# An antibody Fv against 4a-hydroxytetrahydrobiopterin dehydratase

Our target was a 4a-hydroxytetrahydrobiopterin dehydratase from Bacteroidota, a member of an enzyme family that helps recycle pterin cofactors. The site was a highly charged helical surface with a loop alongside it.

The target sequence: MWKESNNALYRKFEFKDFSEAFAFMTRVAMEAEKMNHHPRWTNVYNTVEVWLNTHDAGDTVTEKDHKLSARIDRLVKSE

The starting antibody Fv: VH: QVQLVQSGAEVKKPGASVKVSCKAFGYTSTDYSVHWVRQAPGQGLEWVGWILILNGVTNYAQKFQGRVTMTRDTSISTAYMELSRLRSDDTAVYYCARNTEGDTDLRIWGQGTMVTVSS VL: DIQMTQSPSSVSASVGDRVTIACRASESVNKYLNWYQQRPGKAPQLLIYAASTLQSGVPSRFSGSGSGTDFTLTINSLQPEDFATYYCQQHRGTTRTFGGGTKLEIK

Predicted starting complex, target first:
Amino acid sequence: MWKESNNALYRKFEFKDFSEAFAFMTRVAMEAEKMNHHPRWTNVYNTVEVWLNTHDAGDTVTEKDHKLSARIDRLVKSE
Amino acid sequence: QVQLVQSGAEVKKPGASVKVSCKAFGYTSTDYSVHWVRQAPGQGLEWVGWILILNGVTNYAQKFQGRVTMTRDTSISTAYMELSRLRSDDTAVYYCARNTEGDTDLRIWGQGTMVTVSS
Amino acid sequence: DIQMTQSPSSVSASVGDRVTIACRASESVNKYLNWYQQRPGKAPQLLIYAASTLQSGVPSRFSGSGSGTDFTLTINSLQPEDFATYYCQQHRGTTRTFGGGTKLEIK
Repeated sequence: MWKESNNALYRKFEFKDFSEAFAFMTRVAMEAEKMNHHPRWTNVYNTVEVWLNTHDAGDTVTEKDHKLSARIDRLVKSE
Repeated sequence: QVQLVQSGAEVKKPGASVKVSCKAFGYTSTDYSVHWVRQAPGQGLEWVGWILILNGVTNYAQKFQGRVTMTRDTSISTAYMELSRLRSDDTAVYYCARNTEGDTDLRIWGQGTMVTVSS
Repeated sequence: DIQMTQSPSSVSASVGDRVTIACRASESVNKYLNWYQQRPGKAPQLLIYAASTLQSGVPSRFSGSGSGTDFTLTINSLQPEDFATYYCQQHRGTTRTFGGGTKLEIK
């Protein structure tokens, strides 16, 4: 689940292996480009951490961040 | 063209609740939010909150926190706003408005629903 | 919450006049500032977004300018259909705030 801290929406994703993590990141990149709204993220092996905020709104959470978080959640299997 | 059609006028007594619906026509995606904006007679626009249709996440103006609930039913392309513990100063036209994919601007507006709260 | 102050609250003008409406935010909203037009008895309509970008179908006599805290809507060469109420609106964060509105009336 996403949580808001330090002026960002944050979620950590864990996958079976690197291939699944990279496939996820590729799909996230496509959604982000469609919105012209891009995350800060890190990847180590099977783990992807994602931070969403809006830089030109003063590095704060905006409605666009909530929209992107919802698109990202759709890319993972239901929980 | 996407069009928003709202439910009809309501007359309520103080202390009651009202639920206004906003149905989208010509729509093909769930990637938008619906905002609710009200306007008391002769007054300006007041933002009530939004609901993100894709996942149901809501954000309410602080003034309405605890009295407003926004929901949606994606199977019939309809968003709802319910306002409880009504009082006379809730008398207003309630508009729904939405953005489109990838933006947050209120581009499409419903026709408005008059809610009258009187004894 | 970000407060939005609009001035003037009303203005009387004639067809062909140039009118300027001001909007000030209590803190920076960068370019997250929209303008809406509302004709009597009608729903508002988006006029300008991102402070200065005209919505599709909006005549070029409308223009918006500003960023940060001070914004201006200008209407050059008023037409009869421009007599309406105009609202600015900030949308920088997750909340929204409208200005109090400016009623543009025929002189």

Every structure here, and every gain or loss in binding, was computed rather than measured. Numbering runs sequentially along each chain, and antibody residues carry the label VH or VL.

The main target helix presented E63, K64, H66, K67, A70, R71 and R74. At the start, its E63 was surrounded by VH S33, VH H35, VH N99 and VL R96. The antibody's CDR-H2 lay against this helix, CDR-H3 hydrogen-bonded to target K67, and VL covered the target loop around D56 and A57.

## The flanks of the site and target K67

We began with VH G102F + VL Y32F, which was expected to be a stronger binder than the starting design. The VH glycine had only grazed the target, whereas phenylalanine rested against target K34. In VL, removing the tyrosine hydroxyl cost a hydrogen bond to target D56, but the ring stayed on D56 and A57. At target R71, VH D31 traded its salt bridge for packing, and VH E101 gained a backbone hydrogen bond. An aromatic ring suits the hydrocarbon stem of lysine, which may explain the gain, though neither mutation was tested alone. Both were carried forward in the current lead.

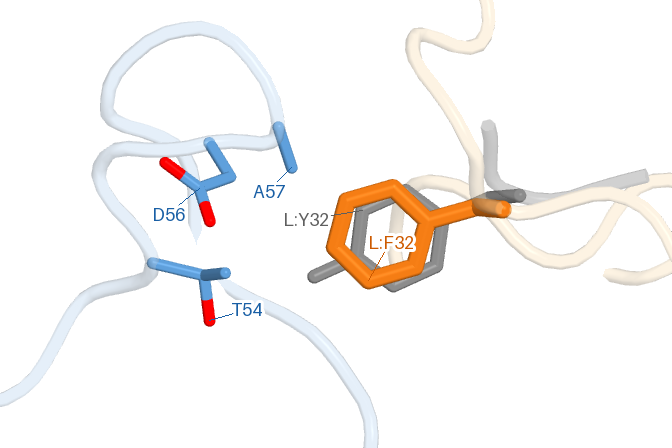
VL Y32F is shown with the old side chain in gray, the new one in orange, and target T54, D56 and A57 in blue. Each close-up shows one of several predicted models, with close polar atoms joined by dashes; a bond that most other predictions lack is treated as absent in the text.

Next came VH T30E + VH N99Q, predicted to bind more weakly than the current lead. The threonine had brushed target R74, and glutamate found no steady partner there. The asparagine had hydrogen-bonded to target E63 and K67, while the longer glutamine kept only E63. Losing that link to the lysine may have mattered, despite a new backbone bond to it from VH E101 and a restored salt bridge between VH D31 and target R71.

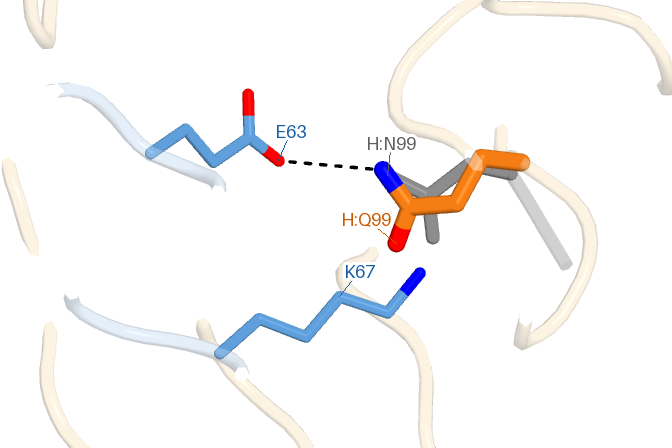
VH N99Q is shown beside target E63 and K67.

## The helix face around target H66

With VH L52Y + VH T104I, we expected a far weaker binder. Tyrosine packed against target K67 and A70, where leucine had covered H66 and K67. Isoleucine kept the threonine's contacts with target E63 and K64. Meanwhile, target K67 lost its hydrogen bonds to VH N99 and VH D103 and paired with VH D31. One reading is that the added bulk displaced the lysine from CDR-H3.

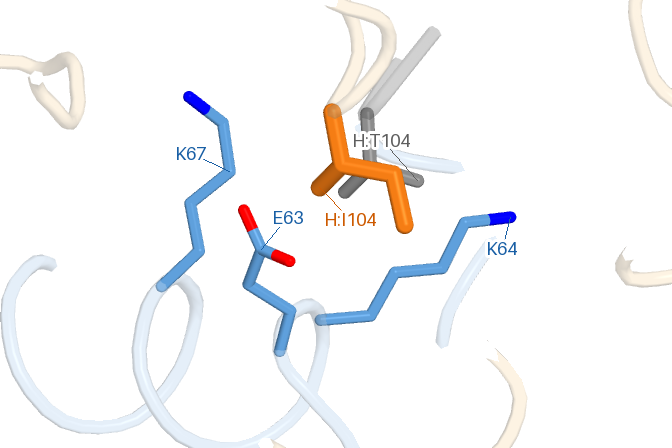
VH T104I is shown with target E63, K64 and K67.

VH W50H + VL T94G was also predicted to be much weaker. Tryptophan had spanned target E63 and H66, but the smaller histidine reached only E63. The VL threonine had rested on target V61 and T62, and glycine scarcely reached V61. Both mutations removed packing surface, so either could have been responsible.

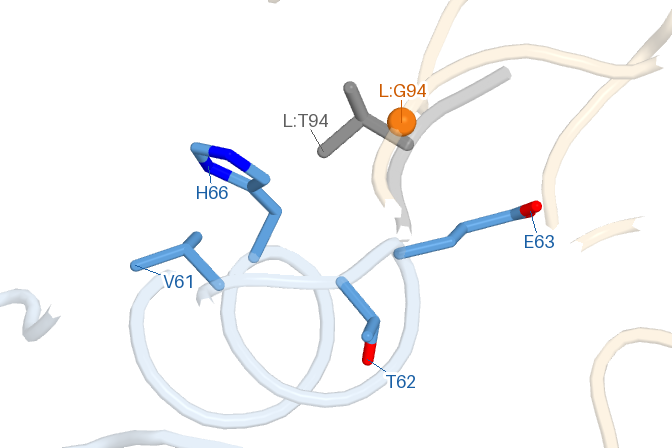
VL T94G is shown near target V61, T62, E63 and H66.

For VH W50Y + VH T104L, the expectation was a weaker binder. Tyrosine, like histidine, held target E63 and lost H66, although VH V57 now touched that residue. Leucine extended the threonine's packing to target K67, which lost its hydrogen bond to VH N99. The smaller ring and crowding near the lysine were both plausible costs.

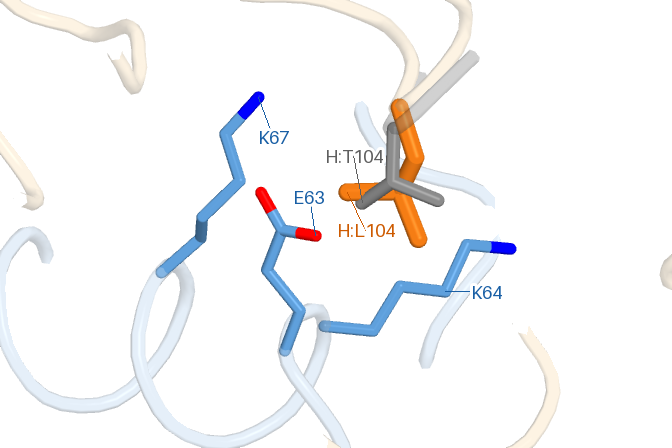
VH T104L is shown with target E63, K64 and K67.

## The polar centre at target E63 and K67

The variant VH H35D + VH N55L was expected to be a far weaker binder. In the current lead, the histidine hydrogen-bonded to target E63 and the asparagine lay against target A70. The variant could not be placed reliably, so we had no new contacts to read. Putting aspartate near a glutamate could well have caused repulsion.

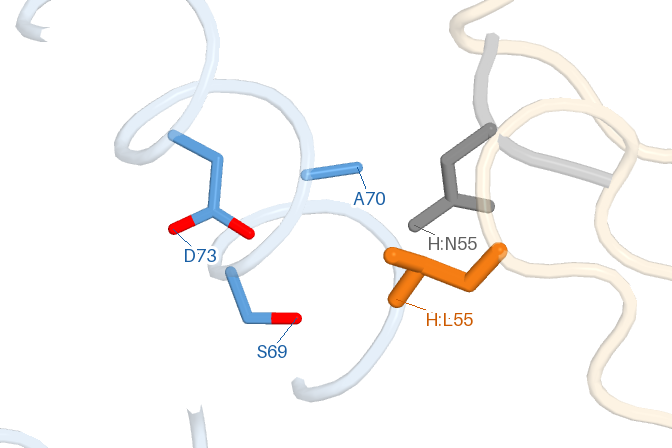
VH N55L is shown beside target S69, A70 and D73.

VH N99D, on its own, gave a predicted stronger binder and joined the current lead. Asparagine's hydrogen bonds to target E63 and K67 gave way to a salt bridge with K67. Notice that VH S33 and VH H35 also lost their hydrogen bonds to target E63. Aspartate adds a negative charge with almost no change in size, and pairing it with the lysine apparently outweighed those losses.

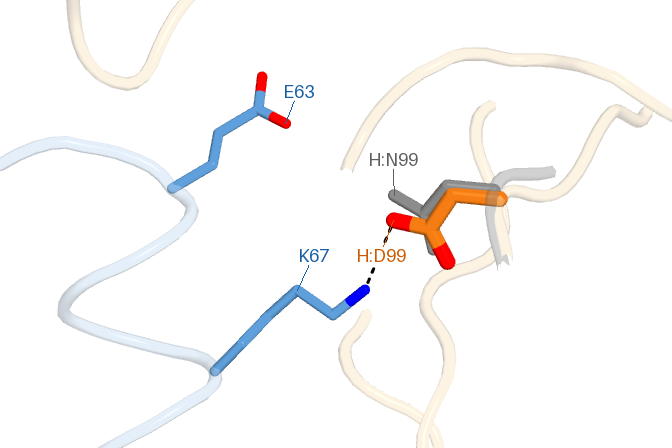
VH N99D is shown with target E63 and K67.

## CDR-H1 and the target's arginines

We then came to VH D31W + VH Y32Q + VH D99K, expected to bind far more weakly. VH D31 had contacted target R71 and formed a salt bridge with R74, while VH Y32 had only skimmed target K67. No trustworthy complex emerged for the variant. Replacing the acidic partner of target K67 with another lysine was a likely liability, but the CDR-H1 mutations may have contributed.

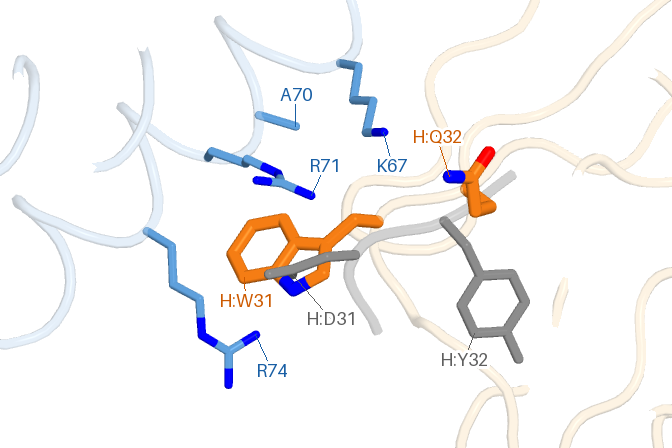
VH D31W + VH Y32Q is shown with target K67, A70, R71 and R74.

A much weaker binder was also predicted for VH D31Q + VH Y32D + VH F102V. Glutamine hydrogen-bonded to target R71 but gave up the salt bridge to R74, and the new aspartate made no lasting contact. Valine hardly reached target K34, where phenylalanine had packed. The loss of a charge pair and of aromatic surface offered a reasonable joint explanation.

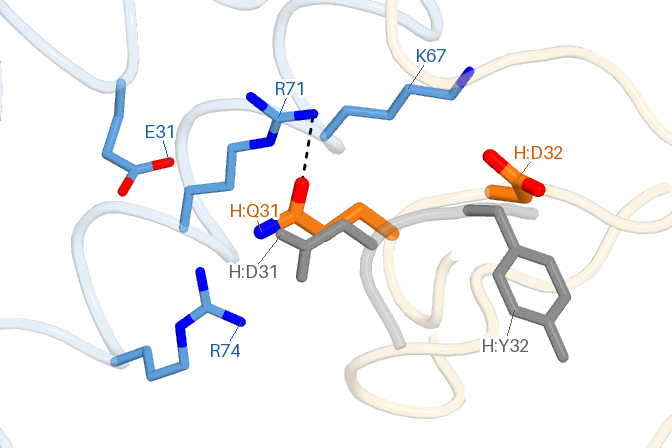
VH D31Q + VH Y32D is shown with target E31, K67, R71 and R74.

## Where CDR-H3 and CDR-L3 meet the helix

The single mutation VH D103E was expected to make a far weaker binder. Aspartate had taken part in a backbone hydrogen bond with target K67; glutamate instead formed a salt bridge with target K64. VH S33 and VH H35 regained their bonds to target E63, but VH D99 now sat close to that like charge. One extra methylene seems to have unsettled the arrangement around the target's K67, and a new salt bridge did not compensate.

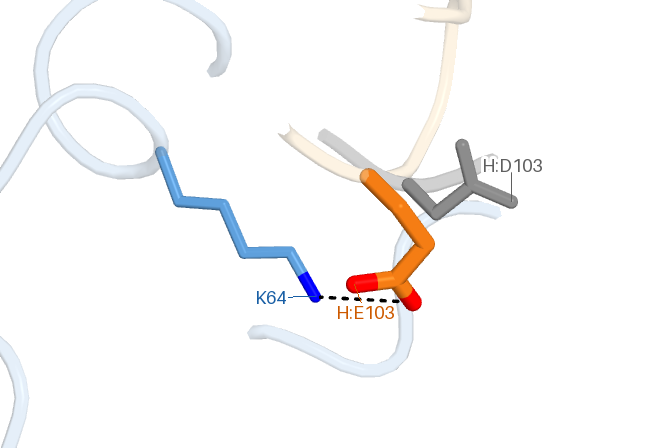
VH D103E is shown beside target K64.

VH T30S + VH D99E + VL G93Y likewise came out much weaker in prediction. Serine lost the threonine's faint touch on target R74. Glutamate preserved the salt bridge to target K67 but brought its charge near E63. Tyrosine packed against target T60, while the glycine's main-chain hydrogen bond with the backbone of target E63 disappeared. Repulsion and the lost backbone bond were both candidates for the cost.

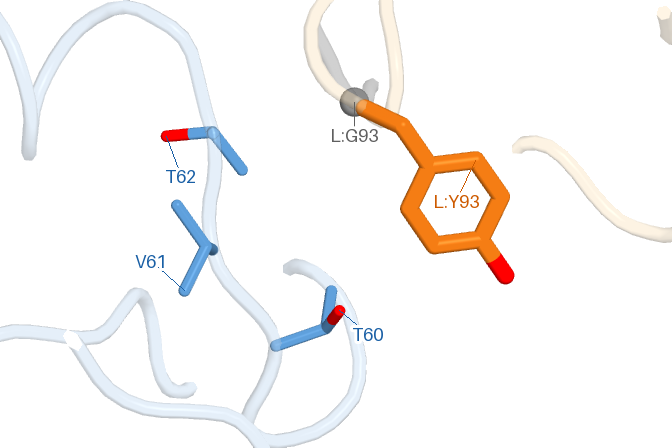
VL G93Y is shown with target T60, V61 and T62.

What about VL R96L? It was expected to be a far weaker binder. Arginine had formed a salt bridge with target E63, and leucine made no stable contact. Hydrogen bonds from VH S33 and VH H35 to that glutamate returned, but VH D99 also ended up near it. Because this mutation stood alone, it gave good grounds to infer that target E63 needed its positive partner.

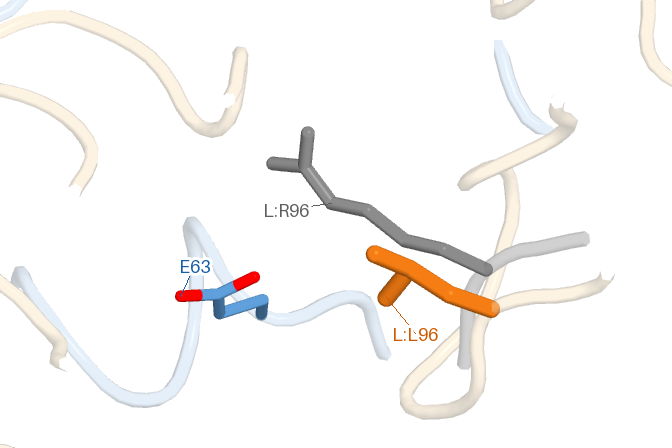
VL R96L is shown beside target E63.

## CDR-H2 and CDR-H3 along the helix

VH L52I + VH V57Y + VH T104V was expected to be a stronger binder, and all three mutations entered the current lead. Isoleucine covered target H66 and K67 as leucine had, and valine lay against target K64 as threonine had. Neither residue at VH 57 held a steady contact. The contacts therefore did not explain the gain, although a subtly better nonpolar fit was possible.

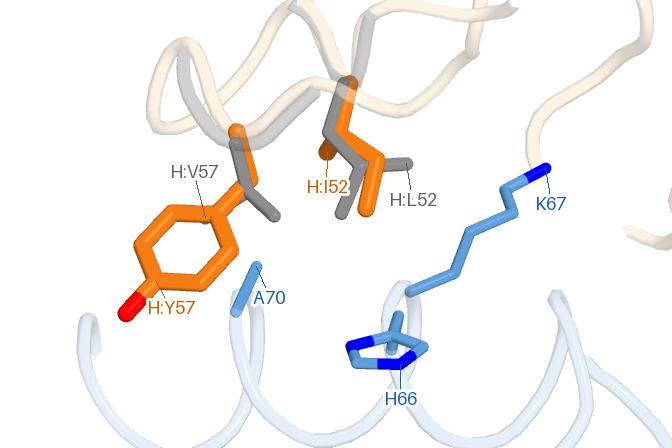
VH L52I + VH V57Y is shown with target H66, K67 and A70.

Predicted binding fell sharply with VH D99E + VH D103W. Both aspartates had engaged target K67, the first by a salt bridge and the second through the backbone. The modelled complex was too uncertain to interpret. Larger side chains may have disrupted the fit around the lysine, consistent with the earlier glutamate variants at these positions.

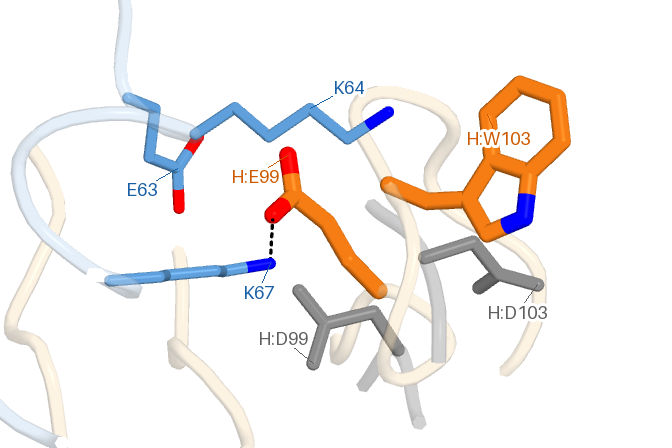
VH D99E + VH D103W is shown with target E63, K64 and K67.

For VH Y32D + VH I52V + VL F32Y, we again expected a far weaker binder. Beforehand, the VH tyrosine had grazed target K67, the isoleucine had covered H66 and K67, and the VL phenylalanine had rested on target D56 and A57. Without a dependable structure for the variant, the cause stayed open. VH Y32D had now appeared in two large predicted losses, though never alone.

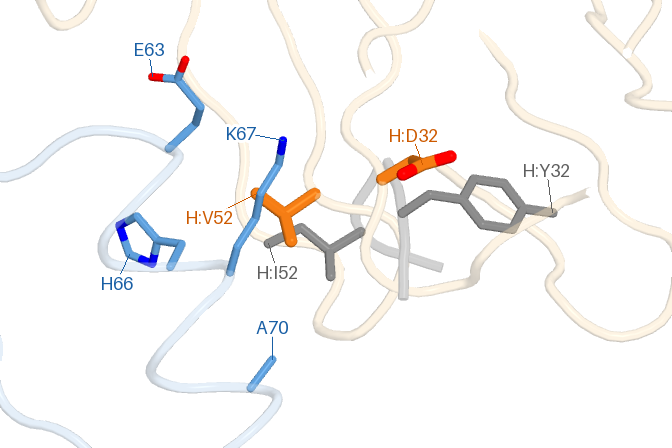
VH Y32D + VH I52V is shown with target E63, H66, K67 and A70.

## Backbone contacts and the target loop

VH T100V + VH D103N + VL G93A was predicted to be much weaker than the current lead. Valine lost the threonine's backbone hydrogen bond to target K67, while asparagine kept the aspartate's. Alanine, like tyrosine before it, lost the main-chain bond with target E63. Backbone bonds from VH D31 and VH E101 to target R71 went too, although that arginine gained a salt bridge and new packing. Together, these shifts suggested that the loops' backbone geometry was easily disturbed.

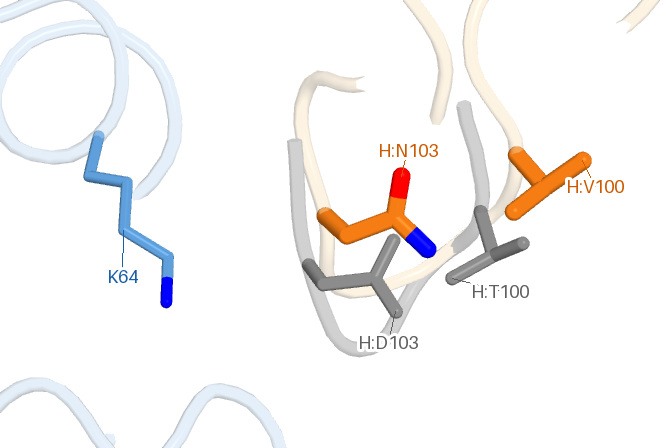
VH T100V + VH D103N is shown near target K64.

With VH T30Q + VH T100L + VL R92I, the expected result was a far weaker binder. Glutamine found no steady partner where threonine had brushed target R74. Leucine retained the backbone bond to target K67, and isoleucine packed against target A57 as arginine had. VH D99 came near the like charge of target E63, which regained its bond to VH H35, but these modest changes did not account for so large a loss.

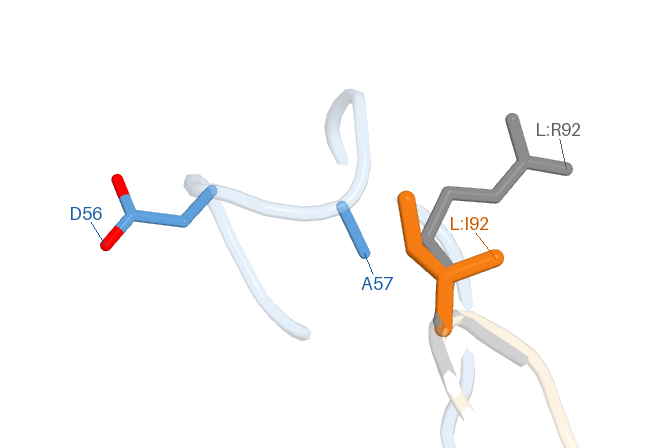
VL R92I is shown with target D56 and A57.

## The whole interface

The best design overall was the lead carrying VH L52I + VH V57Y + VH N99D + VH G102F + VH T104V + VL Y32F. It was expected to be a far stronger binder than the start, and its interface was predicted with confidence.

Its sequence: VH: QVQLVQSGAEVKKPGASVKVSCKAFGYTSTDYSVHWVRQAPGQGLEWVGWIIILNGYTNYAQKFQGRVTMTRDTSISTAYMELSRLRSDDTAVYYCARDTEFDVDLRIWGQGTMVTVSS VL: DIQMTQSPSSVSASVGDRVTIACRASESVNKFLNWYQQRPGKAPQLLIYAASTLQSGVPSRFSGSGSGTDFTLTINSLQPEDFATYYCQQHRGTTRTFGGGTKLEIK

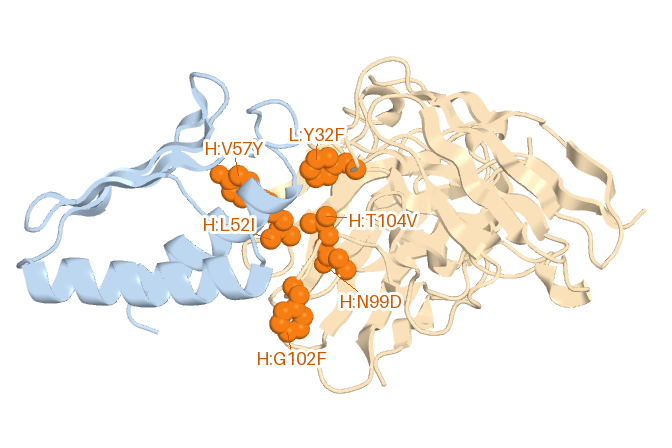
The final complex is shown with the target in pale blue, the antibody in pale orange, and side chains that differ from the start as orange spheres.

So what did this target want? At the centre, the predictions favored complementary charges: a short aspartate at VH 99 for target K67, and arginine at VL 96 for target E63. They also favored aspartate over glutamate at VH 103, preserving its backbone bond to target K67. These preferences had the firmest support, since each came from a single mutation.

Around that centre, the evidence came from combined mutations. The predictions favored tryptophan at VH 50 across target E63 and H66, isoleucine at VH 52 on H66 and K67, and a compact valine at VH 104 against target K64. On the flanks, they favored phenylalanines at VH 102 and VL 32, facing target K34 and the D56 loop respectively. Aspartate at VH 31 suited the target's arginines, while glycine at VL 93 and threonine at VL 94 suited the stretch from target V61 to E63.

The predictions argued against trimming the large packing residues, crowding target K67, or bringing negative charge too near target E63. A new salt bridge was no guarantee of a predicted gain when it came at the expense of a backbone hydrogen bond.